Biochemist: The target is a bacterial EPS-associated transcriptional regulator of the MarR family, possibly just one domain of it: MSNQELEYRALKILEQRPNLTQRQLAEELGVSLGKTHYLVKSFIDVGWIKLDNFQRSDNKWGYMYLLTPMGLVEKAAITSRFLVRKKQEYTQLQKEIVQLQEEVYQQKHLK

The starting binder is a nanobody, numbered sequentially rather than by an antibody scheme: QVQLQESGGGLVQAGGSLRLSCAASGNTFSIWVTGWYRQAPGKEREFVAAIASGGGTNYADSVKGRFTISRDNAKNTVYLQMNSLKPEDTAVYYCASGLGEYWGQGTQVTVSS

How does it sit?

Structural biologist: These structures and effects are all predictions, and real binding may differ. The nanobody rests on a mostly helical surface. In CDR1, W32 lies against the target's Q4, E7, W48, I78 and R81 and hydrogen-bonds to E7. V33 touches target V46 and W48, and the I31 backbone bonds to target R81. Framework F47 and CDR2's A50 and N58 gather around target V46, while A52 meets target E74. From CDR3, L99 reaches the target's E7, S42, F43 and V46, and E101 its N3.

Biochemist: Tell me what L99T does to affinity for the target.

Structural biologist: It is predicted to lower it. Besides those contacts, L99 makes a backbone hydrogen bond to target Y38. With threonine, no reliable pose emerges. A short, polar, beta-branched side chain may neither fill leucine's space nor suit the loop's shape.

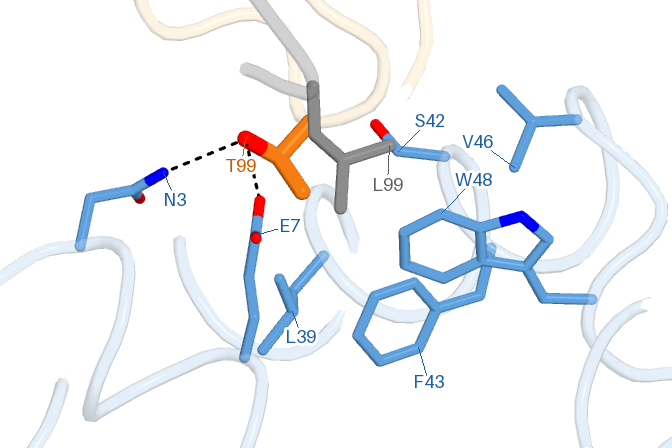
L99T is shown near target E7, S42, F43 and V46, with the old side chain gray, the new one orange and target residues blue. In every panel, a dashed line is a polar contact in that particular model; some don't hold up in repeat predictions, and the text doesn't count them.

Biochemist: Before I put S53A on the order sheet, does it hurt binding?

Structural biologist: Yes, predicted binding suffers. S53, in CDR2, only grazes target E74 and R81, yet the alanine mutant has no dependable placement. Its hydroxyl may be useful beside those charges, though such faint contacts don't establish that.

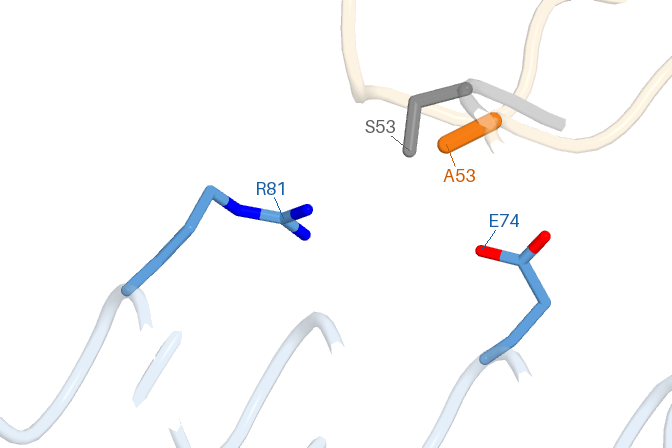
S53A is shown with target E74 and R81.

Biochemist: Would you keep G55L or drop it?

Structural biologist: Drop it; modelled binding weakens. G55 just brushes target E74, and with leucine the pose becomes uncertain. The contacts offer little explanation, but glycine may permit a CDR2 turn that leucine resists.

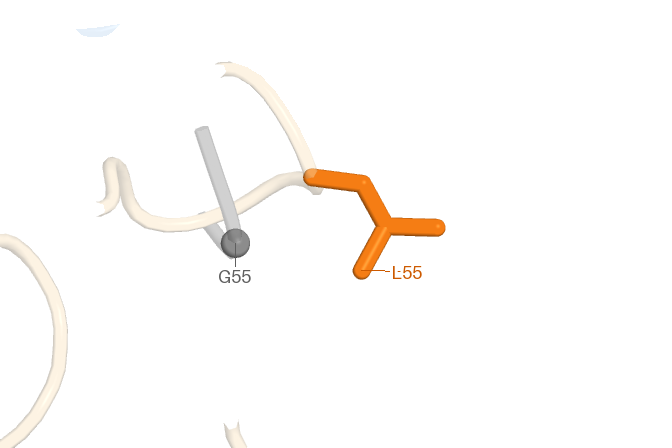
G55L is shown with no target residue close enough to draw.

Biochemist: Should S53G/N58S count as a downgrade from the best design so far?

Structural biologist: Yes, a predicted downgrade, with no trustworthy pose. N58 hydrogen-bonds to the backbone of target D45 and lies against V46 and G47, and serine may be too short for that. But the binder also loses its S53 hydroxyl, so I can't blame either mutation alone.

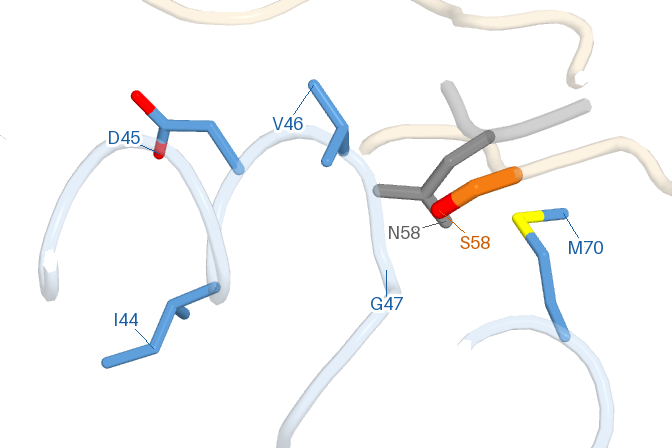
N58S is shown with target I44, D45, V46, G47 and M70.

Biochemist: We're deciding which designs to keep. Should A50S bind worse than the best design so far?

Structural biologist: Yes, it is expected to, and it can't be placed with confidence. A50 puts its methyl group against target V46. Serine probably fares poorly because a valine side chain offers its hydroxyl no partner.

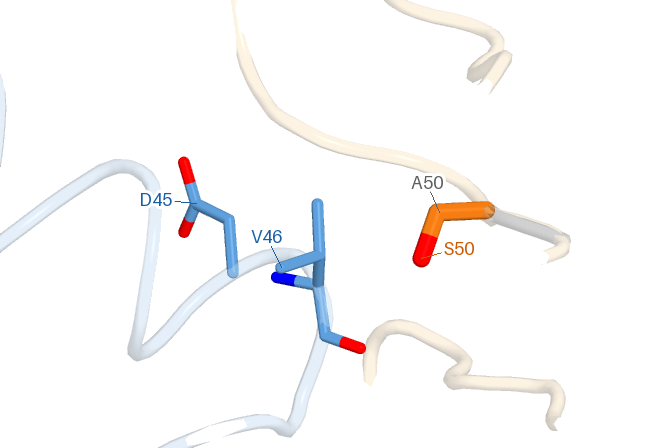
A50S is laid onto the earlier design's pose beside target D45 and V46.

Biochemist: True or false: with S53A/G55A, the binder no longer binds as well as the best design so far.

Structural biologist: True, it is predicted to bind less well. Both original residues sit at the fringe of target E74, and the mutant finds no convincing pose. S53A was already unfavorable alone, so this says little about G55A.

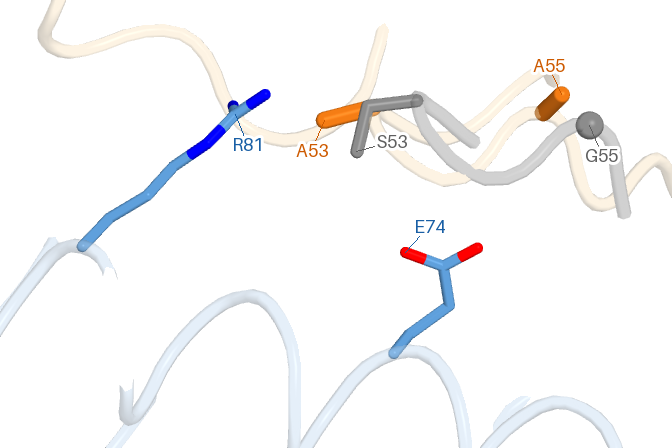
S53A/G55A is shown with target E74 and R81.

Biochemist: What does G54A do to affinity?

Structural biologist: It raises the predicted affinity. G54 hardly reaches target E74, whereas A54 makes a backbone hydrogen bond to it, and the binder's A52 gains contact with target W48. Since the new bond comes from the backbone, I infer that alanine steadies CDR2 in a useful shape. The best design so far now carries G54A.

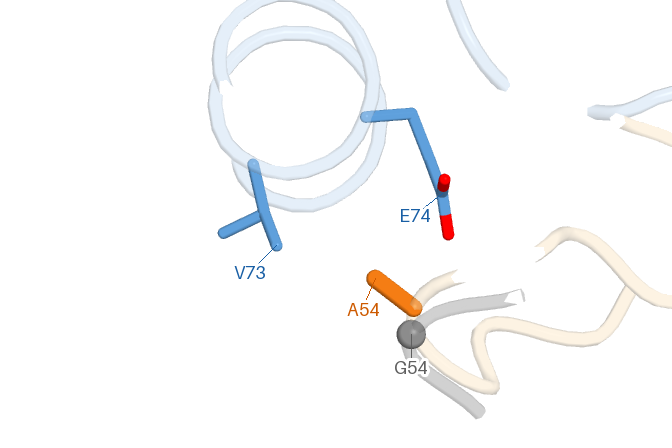
G54A is shown with target V73 and E74.

Biochemist: Before I order V33I/G100A on that background, does it hurt binding?

Structural biologist: Yes, computed binding declines. I33 touches the same target residues as valine, V46 and W48. A100, in CDR3, turns a glancing contact with target Y38 into packing and a backbone hydrogen bond. Meanwhile the binder's W32 gains contact with target R81 but loses its hydrogen bond to E7. That loss may outweigh the gains, though I can't say which mutation causes it.

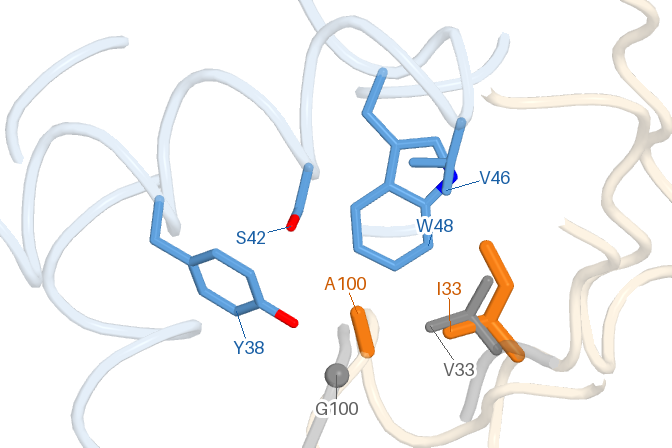
V33I/G100A is shown with target Y38, S42, V46 and W48.

Biochemist: Keep or drop S53E?

Structural biologist: Either way; predicted binding hardly shifts. In the best design so far, S53 hydrogen-bonds to target E74. Glutamate bonds to it through the backbone instead, lies against target A77 and R81, and forms a salt bridge with R81. The cost of burying a charge near E74 may cancel that gain. Serine stays.

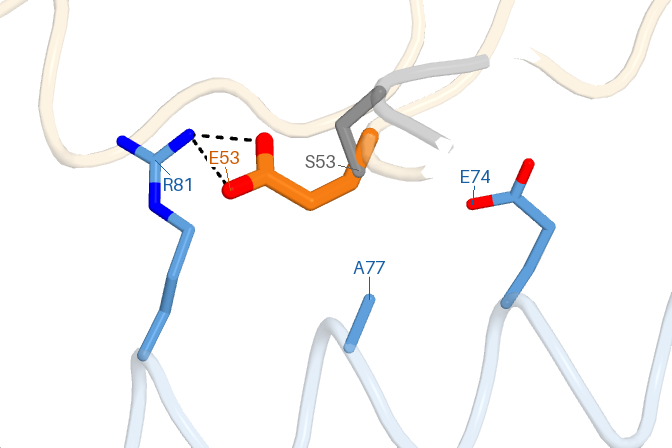
S53E is shown with target E74, A77 and R81.

Biochemist: Is G56F a downgrade from the best design so far?

Structural biologist: Yes, a large one in the predictions. G56 skims target M70 and E74, and phenylalanine leaves the binder without a credible pose. The ring may crowd that helix, or CDR2 may need glycine's flexibility here.

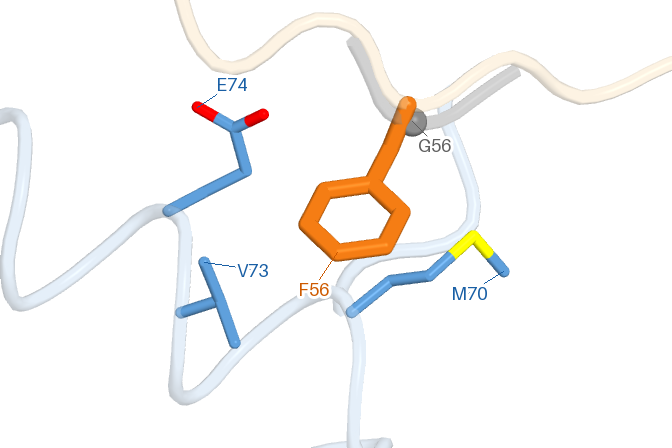
G56F is shown with target M70, V73 and E74.

Biochemist: Should V33W/G100L bind worse than the best design so far?

Structural biologist: No, it is predicted to bind better. W33 keeps valine's contacts with target V46 and W48, adds S42 and hydrogen-bonds to E7. Tryptophan suits such a spot, offering a broad nonpolar face and an NH donor. L100 lies against target Y38 and K41, where glycine offered almost nothing.

Elsewhere, the binder's F29 backbone bonds to target Q4, and framework Y37 touches and hydrogen-bonds to target D45. The I31 bond to target R81 goes, as do L99's contacts with target S42 and F43. The two mutations share the credit, and both join G54A in the best design so far.

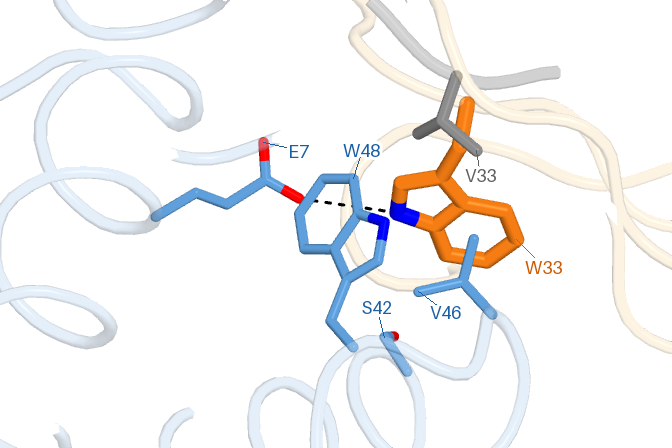
V33W is shown with target E7, S42, V46 and W48.

Biochemist: True or false: with I31S, the binder no longer binds as well as the best design so far.

Structural biologist: True, modelled binding is weaker. I31 now has no consistent target contact, and serine only brushes target R81. L100 gains contact with target S42, but F29 loses its backbone bond to target Q4, and A54 its packing against E74. The effect looks indirect; perhaps isoleucine supports the shape of CDR1.

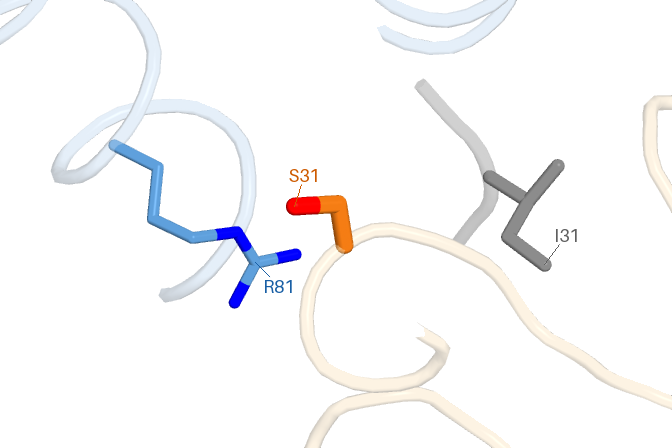
I31S is shown near target R81, with the old binder laid onto the new pose.

Biochemist: Tell me what L99G does to affinity.

Structural biologist: It raises it, according to the predictions. Leucine by now rests against target N3, E7 and L39. Glycine gives that up but makes a backbone hydrogen bond to E7. The binder's W32 also bonds to the target's Q4 backbone, and L100 reaches target S42.

With W33 and L100 in place, leucine may be dispensable, and glycine may let the loop settle closer. Threonine offered no such freedom, though it was tried on the starting background. L99G joins the best design so far.

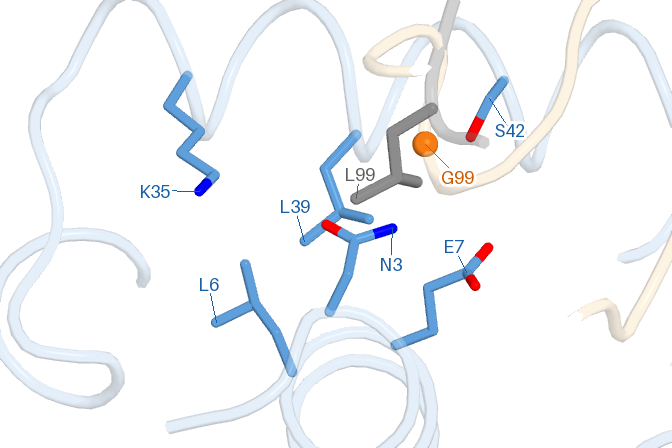
L99G is shown with target N3, L6, E7, K35, L39 and S42.

Biochemist: Before G99R goes on the order sheet, does it hurt binding?

Structural biologist: Yes, predicted binding suffers badly. Arginine hydrogen-bonds to target N3 and touches N3, L6 and L39, but brings its positive charge close to target K35. Glycine's backbone bond to E7 disappears, along with G98's to target N3 and L100's contact with target S42. Bulk and repulsion together probably disturb the loop.

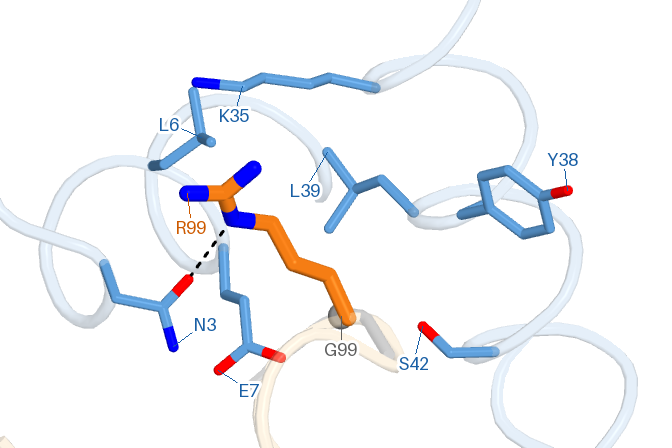
G99R is shown with target N3, L6, E7, K35, Y38, L39 and S42.

Biochemist: Would you keep F29D or drop it?

Structural biologist: Either way; expected binding is about the same. This CDR1 position hydrogen-bonds to target Q4 and R81 through its backbone, and aspartate preserves both bonds. That probably explains why such different side chains are interchangeable. Phenylalanine stays.

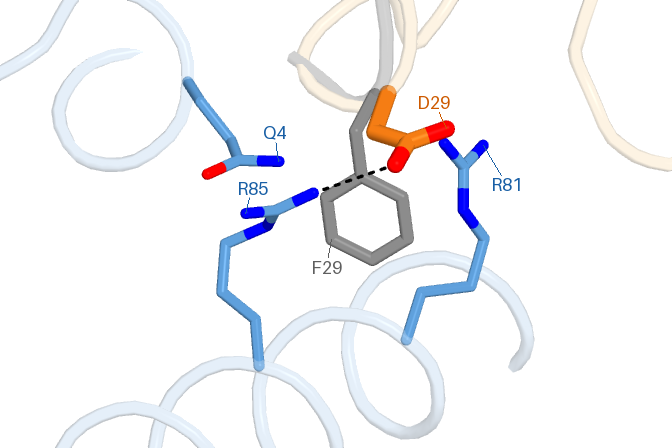
F29D is shown with target Q4, R81 and R85.

Biochemist: Should W33S/Y102S be considered a downgrade from the best design so far?

Structural biologist: Yes, a severe predicted downgrade, with no reliable pose. W33 bonds to target E7 and covers S42, V46 and W48, a span serine can't match. Y102, in CDR3, only grazes target N3. I suspect the tryptophan's loss, but the mutations come together, and tyrosine could be supporting its loop.

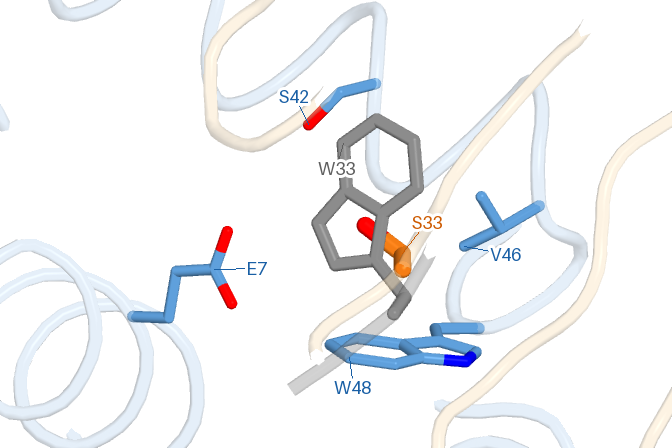
W33S is shown with target E7, S42, V46 and W48.

Biochemist: Which design is best overall?

Structural biologist: V33W/G54A/L99G/G100L, which is predicted to bind far better than the start, although confidence in its interface is only moderate.

Its sequence is: QVQLQESGGGLVQAGGSLRLSCAASGNTFSIWWTGWYRQAPGKEREFVAAIASAGGTNYADSVKGRFTISRDNAKNTVYLQMNSLKPEDTAVYYCASGGLEYWGQGTQVTVSS

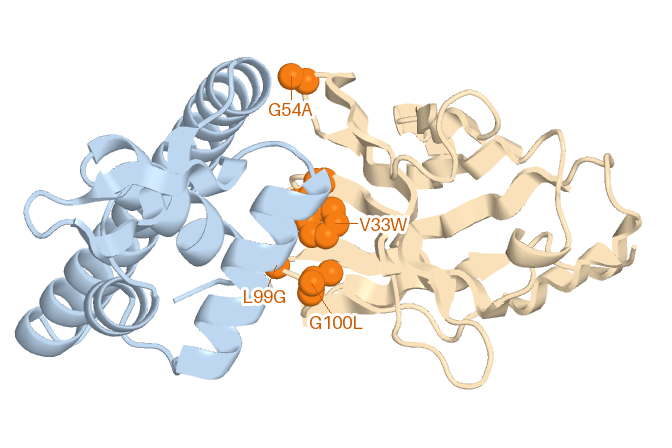
The whole final complex is shown with the target pale blue, the binder pale orange and the side chains that differ from the start as orange spheres.

Biochemist: What does this target want from a binder?

Structural biologist: The predictions favor large aromatics at binder positions 32 and 33. W32 spans target Q4, E7, W48, I78, R81 and F82, while W33 covers S42, V46 and W48 and bonds to E7. Alongside them, they favor a flexible G99 and a nonpolar L100 against target Y38, K41 and S42. Around target D45 and V46, the favored design keeps a small nonpolar A50, the aromatic Y37 and F47, and the hydrogen-bonding N58.

Target E74 is best met by a compact CDR2 whose backbone bonds to it from positions 53 through 56: serine or glutamate at 53, alanine at 54, then two glycines. Position 29 accepts aspartate, while 31 prefers isoleucine to serine despite lacking steady contact.

The predictions argue against bulk at 55 or 56, serine at 50, alanine at 53, and threonine or arginine at 99, where a positive charge lands near target K35.